Biochemist: The target is a T9SS type A sorting domain-containing protein from Empedobacter, possibly just one domain of it: MCTFLITLPDSDLGVSEISKVDFEVYPNPTTDIINIKTKGKLSSSTLYNLNGEVVLKSTDSKINVKNLFKGIYVLRTLIDGKESTKKIIKN

The starting design is an 89-residue minibinder: SEEEEEFFRPSDRAQDFLAELDDDEIELFFDLVTGSKLRKWKNSGKKKIYRELRRNRPRLWRRFREIVKEIKEAKKKKKKKKKKKKKKQ

Structure prediction before any mutation:
């Protein structure tokens, strides 16, 4: 076993209130489209690959992912000024 | 005989493993791999996810650490290659 341990940075004493915004992403898994459904105002959405590279950025509630390689992606949304994260499975 | 491709792709094994993670685990994984700041995160919930993963799913935990190390090593190798090229000039 490797002696390298993956450790999180020291605990952050939460001094600011950050609330999660309810939203839905479908279909997931997807082949062509990601739909974002929320009661709030979607200001932006950013899709990252697992290397941390931005592969798509949009303000639209429908995101075309047809041209992406099959795999796992990370969707980060900004809704009513709050960031949220969702796993996206692209088939 | 030719090198004209990206060197740093997640393996299929990494993709299968990541498919088993929930949203909080994926966010933790992503932040560890990318070095993104976790401090915007509201609480120490990532400590709890980390602890639960290690305690309740030790096979998955070991795979998690191995994959993060693998991706970081691949990025380091790419950076080192670029630095060597610049130094030769």
């Amino acid at each position: 076993m490797c002696t390298f341990l993956i450790t999180l940075p020291d605990s952050d004493l939460g001094v600011s209130e950050i609330s999660k915004v309810d939203f839905e992403v479908y279909p997931n898994p997807t082949t062509d489209i990601i739909n974002i459904k929320t009661k709030g105002k979607l200001s932006s959405s950013t899709l990252y690959n697992l290397n941390g590279e931005v592969v798509l950025k949009s303000t639209d509630s429908k995101i075309n992912v047809k041209n992406l390689f099959k795999g796992i992606y990370v969707l980060r949304t900004l809704i009513d000024g709050k960031e949220s994260t969702k796993k996206i499975i692209k088939n | 005989s030719e090198e004209e491709e990206e060197f740093f792709r997640p393996s299929d094994r990494a993709q299968d493993f990541l498919a088993e993670l929930d949203d909080d685990e994926i966010e933790l994984f992503f932040d560890l791999v990318t070095g993104s700041k976790l401090r915007k995160w509201k609480n120490s919930g990532k400590k709890k996810i980390y602890r639960e993963l290690r305690r309740n799913r030790p096979r998955l935990w070991r795979r998690f650490r191995e994959i993060v190390k693998e991706i970081k090593e691949a990025k380091k190798k790419k950076k080192k290659k670029k630095k060597k090229k610049k130094k030769k000039q």

How does it sit?

Structural biologist: Every structure and outcome here is predicted, not measured. Binder helix 2 lies against the target's strands, with its F30 on target Y48, G52 and V74 and its D23 salt-bridged to target K86. The backbone of binder A19 and L21 hydrogen-bonds to target K87. Binder F8, P10, L18 and K75 meet the target loop carrying L50 and N51.

Biochemist: Is F to Y at binder position 29 harmful or helpful to the complex?

Structural biologist: Neither; it is predicted to be roughly neutral. Phenylalanine only grazes target L50, whereas tyrosine rests against it and hydrogen-bonds to its backbone. The extra contact brings no clear benefit, so the starting design remains the parent sequence.

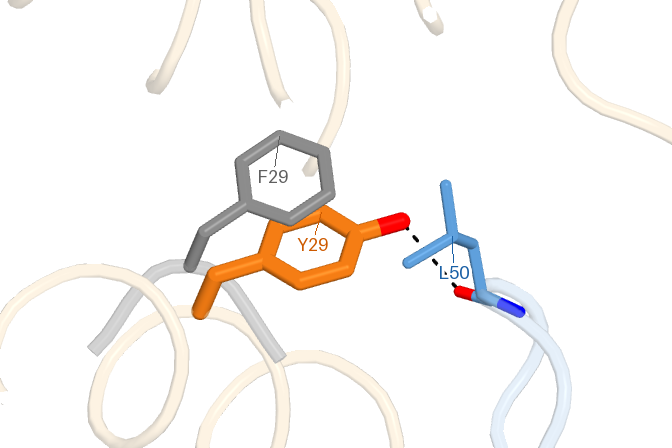
F to Y at position 29 beside target L50, with the old side chain gray, the new one orange and the target's residues blue. Here and below, any dashes link polar atoms that lie close in one sampled model; the text counts only contacts that most of the models share.

Biochemist: Does the mutant with L to V at position 18, A to M at 19 and K to Y at 75 lose affinity?

Structural biologist: No, it gains a great deal of predicted affinity and becomes the parent sequence. Valine keeps target L50 and adds I72 and a backbone hydrogen bond to K87. Methionine reaches target I72 and I89, while tyrosine gives up lysine's hydrogen bond to target N51 and lies across N51 and E53. Broader nonpolar contact may explain the gain, but no single replacement can take the credit.

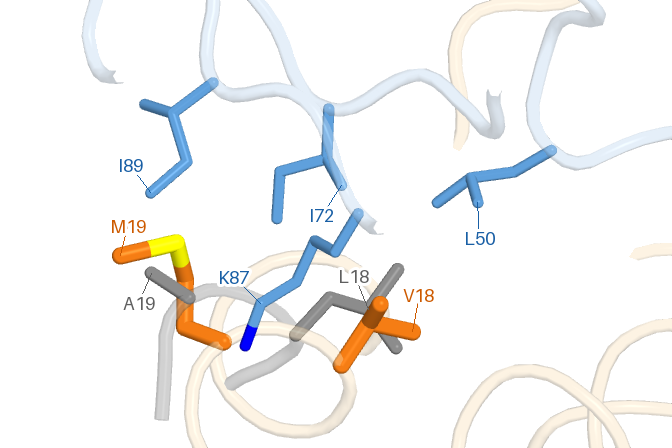
A to M at position 19 and L to V at 18, with target L50, I72, K87 and I89.

Biochemist: What is the expected effect of V to Q at position 18, M to E at 19 and Y to L at 75?

Structural biologist: They are expected to diminish binding greatly, and no reliable pose emerges. Polar side chains probably suit target L50, I72 and I89 poorly compared with valine and methionine, though losing the tyrosine may also matter.

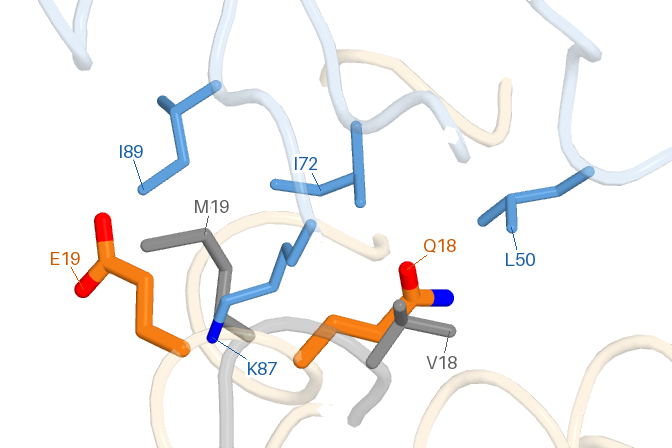
V to Q at position 18 and M to E at 19, with target L50, I72, K87 and I89.

Biochemist: What would you expect from E to L at position 6, D to Q at 31 and V to H at 33?

Structural biologist: Expect much weaker binding. Glutamine loses aspartate's salt bridge to target R76, a plausible cost, and leucine only brushes target F69. Histidine adds hydrogen bonds to target L50 and N51 where valine simply leaned on N51, but these do not rescue the mutant.

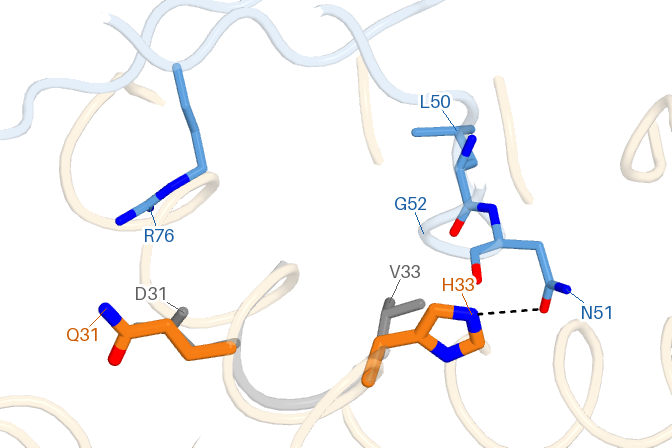
V to H at position 33 and D to Q at 31, with target L50, N51, G52 and R76.

Biochemist: Is L to F at position 21 harmful or helpful?

Structural biologist: Harmful, by prediction. Either residue makes the backbone hydrogen bond to target K87. The pose moves, however, and binder M19 leaves target I89 while binder Y75 leaves target N51, so the ring's cost may be indirect.

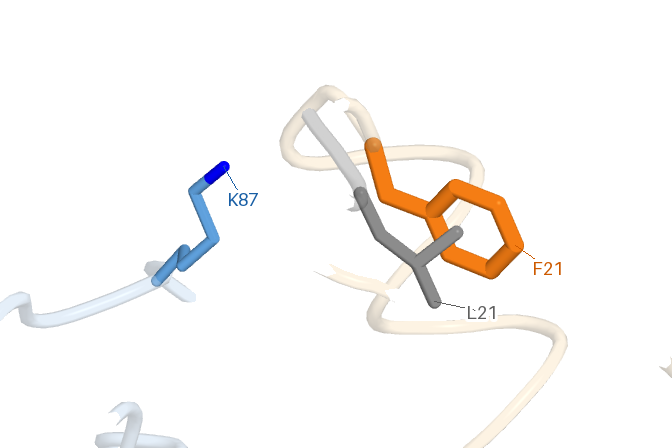
L to F at position 21 beside target K87, with the old binder laid onto the new pose.

Biochemist: Does the mutant with D to L at position 31 lose affinity?

Structural biologist: Yes, predicted affinity is lost. Aspartate pairs with target R76, whereas leucine finds no lasting partner. That charge pair appears useful, and a new salt bridge from binder K78 to target E53 does not make up for it.

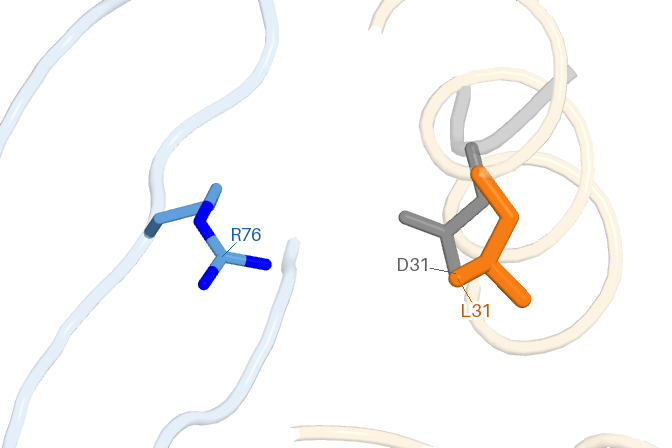
D to L at position 31, with target R76.

Biochemist: Briefly, what should P to V at position 10, I to V at 71 and Y to W at 75 do?

Structural biologist: They are expected to diminish binding. Proline rests on target L50 and isoleucine on L50 and N51, but neither valine holds a contact. Tryptophan keeps target E53 and loses N51. Together they seem to loosen the hold on this loop.

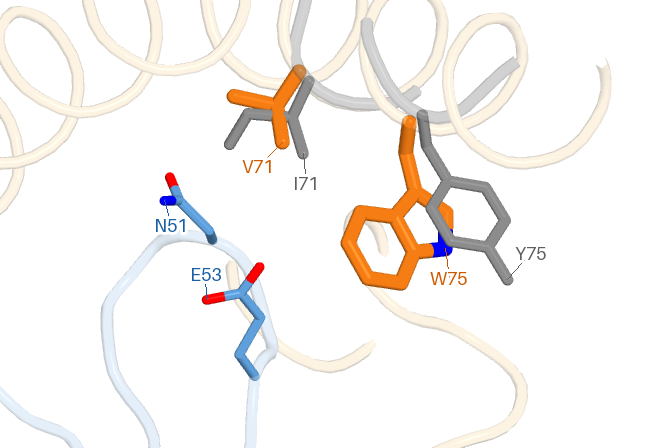
Y to W at position 75 and I to V at 71 near target N51 and E53, with the old binder laid onto the new pose.

Biochemist: What would you expect from Y to R at position 75 alone?

Structural biologist: Weaker binding, likely. Tyrosine covers target N51 and E53, while arginine hardly reaches N51 and forms no salt bridge with E53. Packing seems more useful here than positive charge.

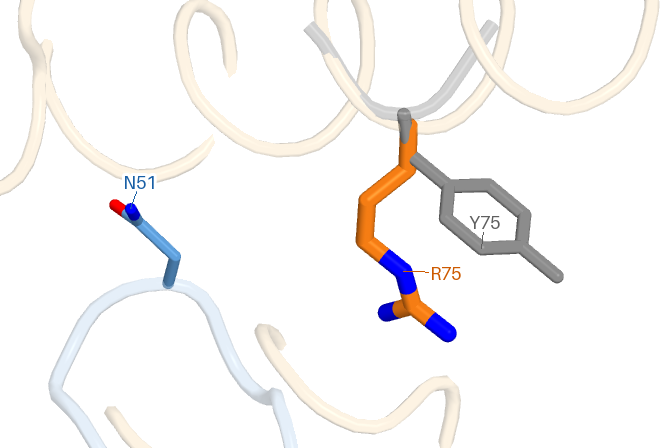
Y to R at position 75 near target N51, with the old binder laid onto the new pose.

Biochemist: Are V to T at position 18, E to Y at 27 and F to D at 30 harmful or helpful?

Structural biologist: Very harmful in the prediction, which finds no dependable pose. In the parent sequence, valine meets target L50 and I72, glutamate meets T85, and phenylalanine spans Y48, G52, V74 and R76. Burying a carboxylate in place of that ring is probably costly, though the three effects cannot be separated.

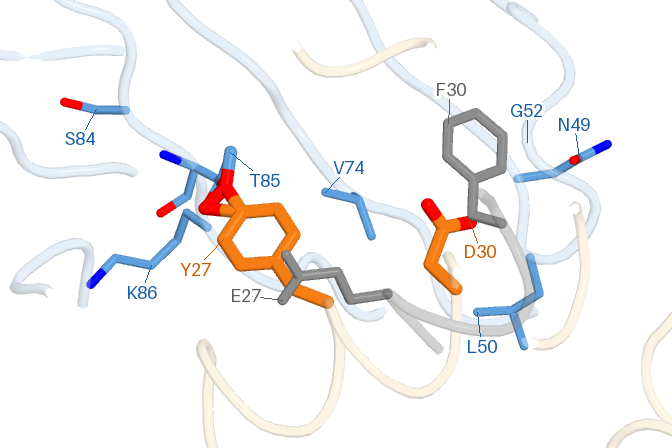
F to D at position 30 and E to Y at 27, with target residues including L50, G52, V74 and T85.

Biochemist: Does V to L at position 33 cost affinity?

Structural biologist: No, predicted affinity is preserved. Both side chains lean on target N51, and the extra carbon finds no new partner. The parent sequence keeps valine.

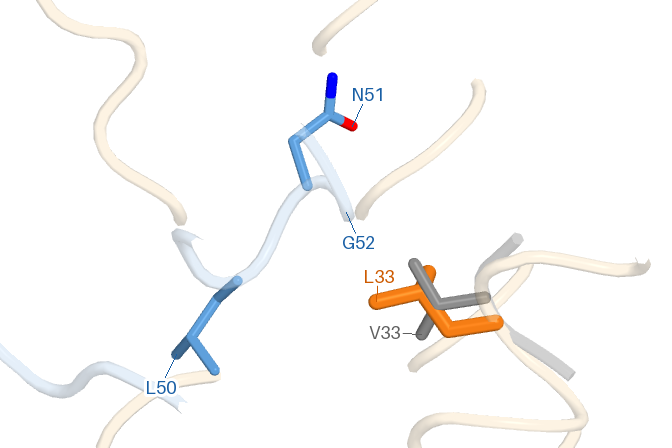
V to L at position 33 near target L50, N51 and G52, with the old binder laid onto the new pose.

Biochemist: What is the expected effect of M to A at position 19, I to T at 26 and T to L at 34?

Structural biologist: They are expected to enhance binding, and this becomes the parent sequence. Alanine gives up target I72 and I89 but keeps the backbone bond to K87, and binder T26 only skims target V74, where isoleucine sat. Leucine settles onto target G52, which the old threonine scarcely reached. Covering that glycine may outweigh the losses, although no mutant isolates it.

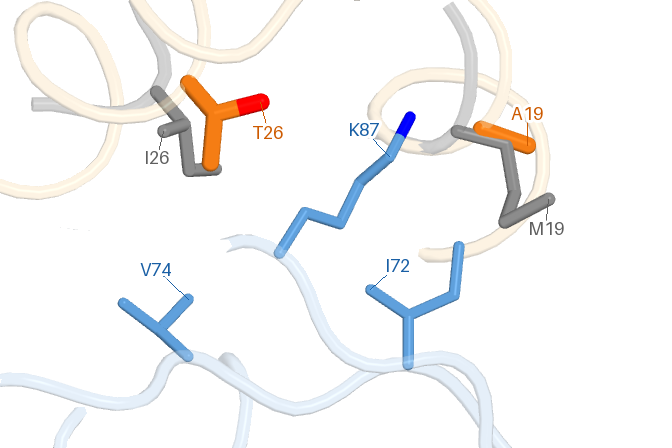
M to A at position 19 and I to T at 26 near target I72, V74 and K87, with the old binder laid onto the new pose.

Biochemist: What would you expect from F to L at position 30?

Structural biologist: Expect much weaker binding. Leucine retains target Y48 and V74 but loses G52, and the binder shifts. Hydrophobicity alone seems insufficient; the site apparently needs the ring's breadth and flat shape.

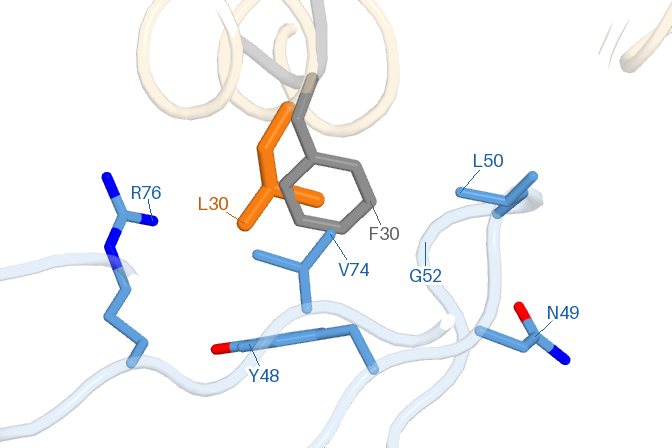
F to L at position 30, with target residues including Y48, G52 and V74.

Biochemist: Are P to D at position 10, L to F at 34 and S to E at 44 harmful or helpful?

Structural biologist: They are predicted to be very harmful. Aspartate loses proline's packing against target N49, L50 and N51, which may be the main cost. Phenylalanine keeps target G52 and adds N51, while binder position 44 has no stable contact either way.

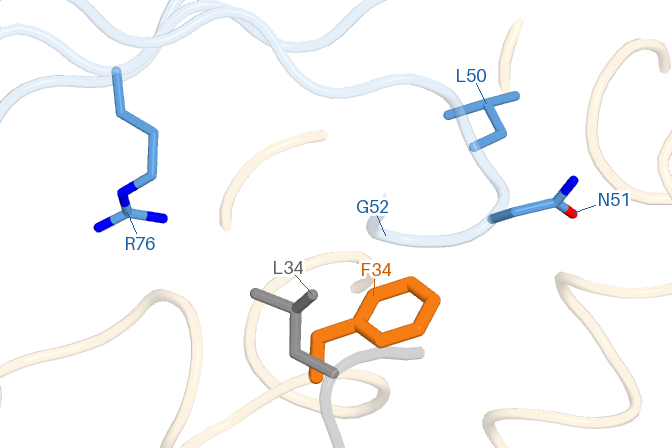
L to F at position 34, with target L50, N51, G52 and R76.

Biochemist: Does the mutant with A to Q at position 14, E to D at 27 and L to Y at 34 lose affinity?

Structural biologist: Yes, computed affinity falls sharply, and the contacts don't readily explain it. Aspartate adds a salt bridge to target R76, and tyrosine extends from target G52 to L50 and N51. The visible losses are modest: alanine's faint touch on target L50, and binder I71's contact with target N51.

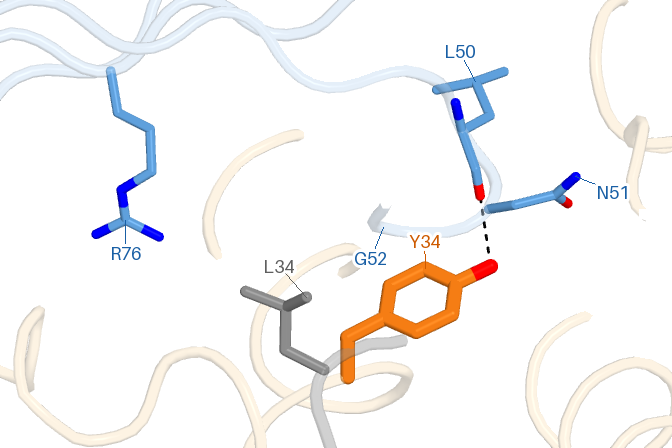
L to Y at position 34, with target L50, N51, G52 and R76.

Biochemist: In short, what should Y to M at position 75 do?

Structural biologist: It is expected to enhance binding, and it joins the parent sequence. Tyrosine by now rests only on target E53, whereas methionine reaches both N51 and E53 without moving the binder. Its flexible chain probably follows the loop more closely than a rigid ring.

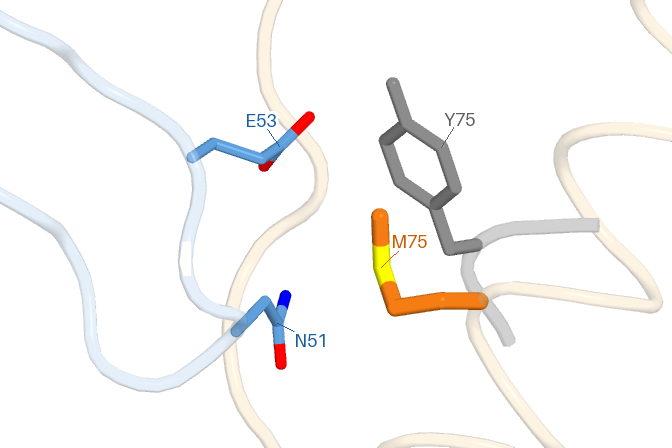
Y to M at position 75, with target N51 and E53.

Biochemist: What would you expect from L to Q at position 21, D to N at 23 and I to H at 71?

Structural biologist: Expect far weaker binding, with no trustworthy pose. In the parent sequence, leucine's backbone bonds to target K87, aspartate engages K86 and K87, and isoleucine meets N51. Neutral asparagine cannot keep the salt bridge to target K86, which is one possible cause.

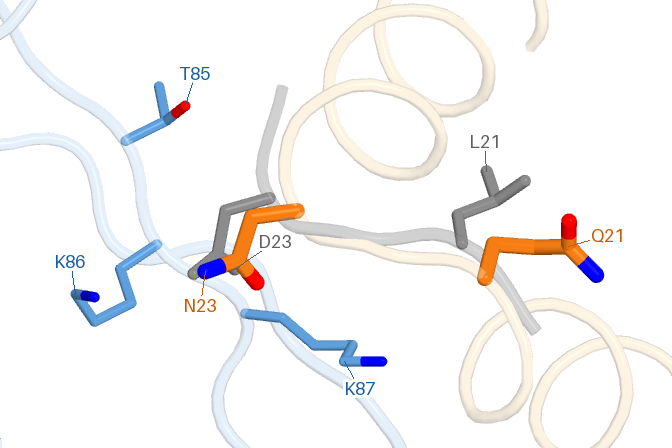
D to N at position 23 and L to Q at 21, with target T85, K86 and K87.

Biochemist: Are F to A at position 7, A to K at 19 and F to V at 30 harmful or helpful?

Structural biologist: Very harmful, as modelled. Alanine loses the ring's packing on target E53 and V55. Valine keeps target V74 but misses Y48, L50 and G52. Lysine picks up target I72, apparently too little to offset two missing rings.

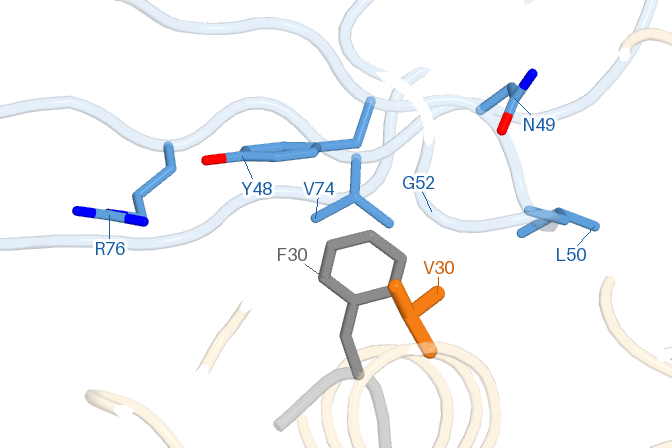
F to V at position 30, with target residues including Y48, L50, G52 and V74.

Biochemist: Does the mutant with P to Q at position 10, D to S at 24 and F to V at 30 lose affinity?

Structural biologist: Yes, a large loss is predicted, and its placement is uncertain. The aspartate has no regular target partner, so suspicion falls on removing proline and phenylalanine, which both cover target L50 and its neighbours.

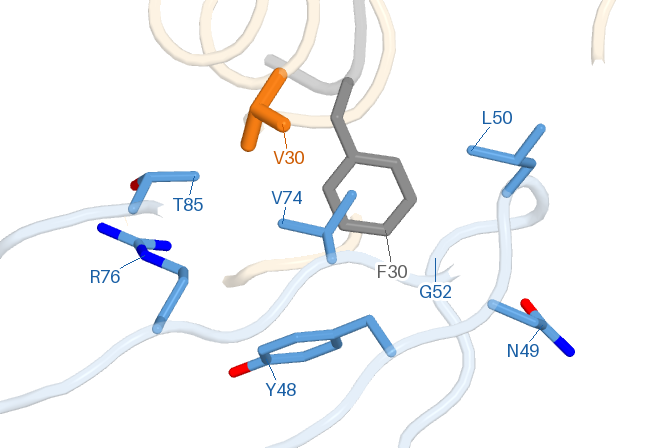
F to V at position 30, with target residues including Y48, L50, V74 and T85.

Biochemist: What is the expected effect of F to I at position 7, F to N at 8 and I to Q at 71?

Structural biologist: They are expected to diminish binding greatly. Binder I7 loses target V55 and only grazes E53. The backbone at position 8 keeps its hydrogen bond to target N51 but loses those to N49 and E53, while glutamine trades packing on N51 for a hydrogen bond. The rings may help align the binder's loop with the target's.

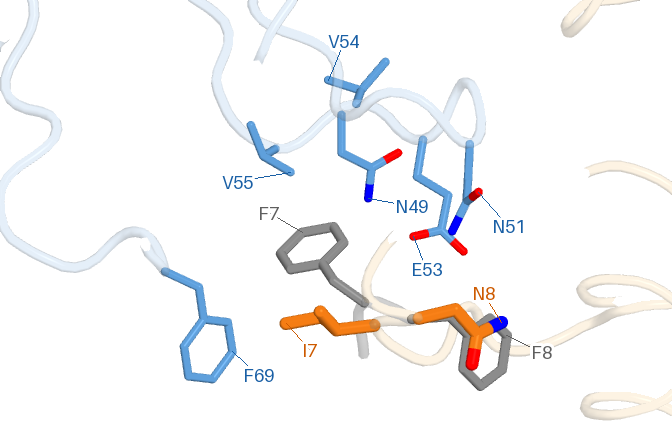
F to N at position 8 and F to I at 7, with target residues including N49, N51, E53 and V55.

Biochemist: Which design comes out best?

Structural biologist: The one carrying L to V at position 18, I to T at 26, T to L at 34 and K to M at 75, with alanine restored at 19: SEEEEEFFRPSDRAQDFVAELDDDETELFFDLVLGSKLRKWKNSGKKKIYRELRRNRPRLWRRFREIVKEIKEAMKKKKKKKKKKKKKQ

Its interface is modelled with confidence, and it is predicted to bind far better than the start.

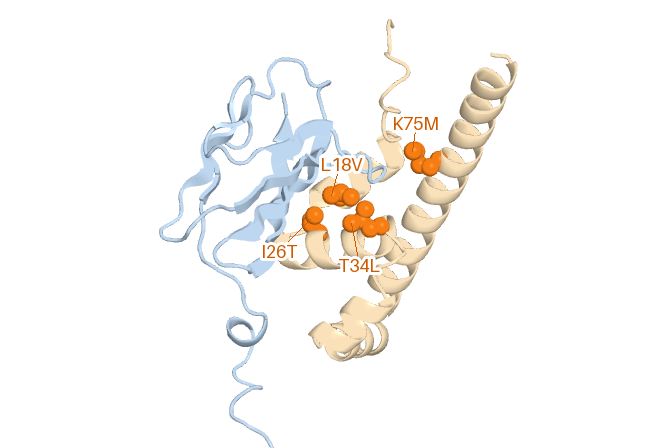
The final complex, with the target pale blue, the binder pale orange and side chains that differ from the start as orange spheres.

Biochemist: So what does this target want from a binder?

Structural biologist: The predictions favor close, largely nonpolar packing around the target loop from N49 to E53 and the neighbouring strands. Single replacements give the clearest evidence: phenylalanine at binder position 30 over target Y48, L50, G52 and V74, methionine at 75 against target N51 and E53, and aspartate at 31 facing target R76.

Combined replacements suggest, less certainly, keeping binder F7, F8, P10 and I71 along that loop, with aliphatic side chains at 18 and 34. They also support binder D23 opposite target K86, beside the backbone hydrogen bonds from binder positions 18, 19 and 21 to target K87.

The predictions disfavor shrinking binder F30, removing the charge at 31, or placing arginine at 75 or phenylalanine at 21. Polar substitutes for the nonpolar residues around the target loop also look risky, and added hydrogen bonds alone are no sign of a better design.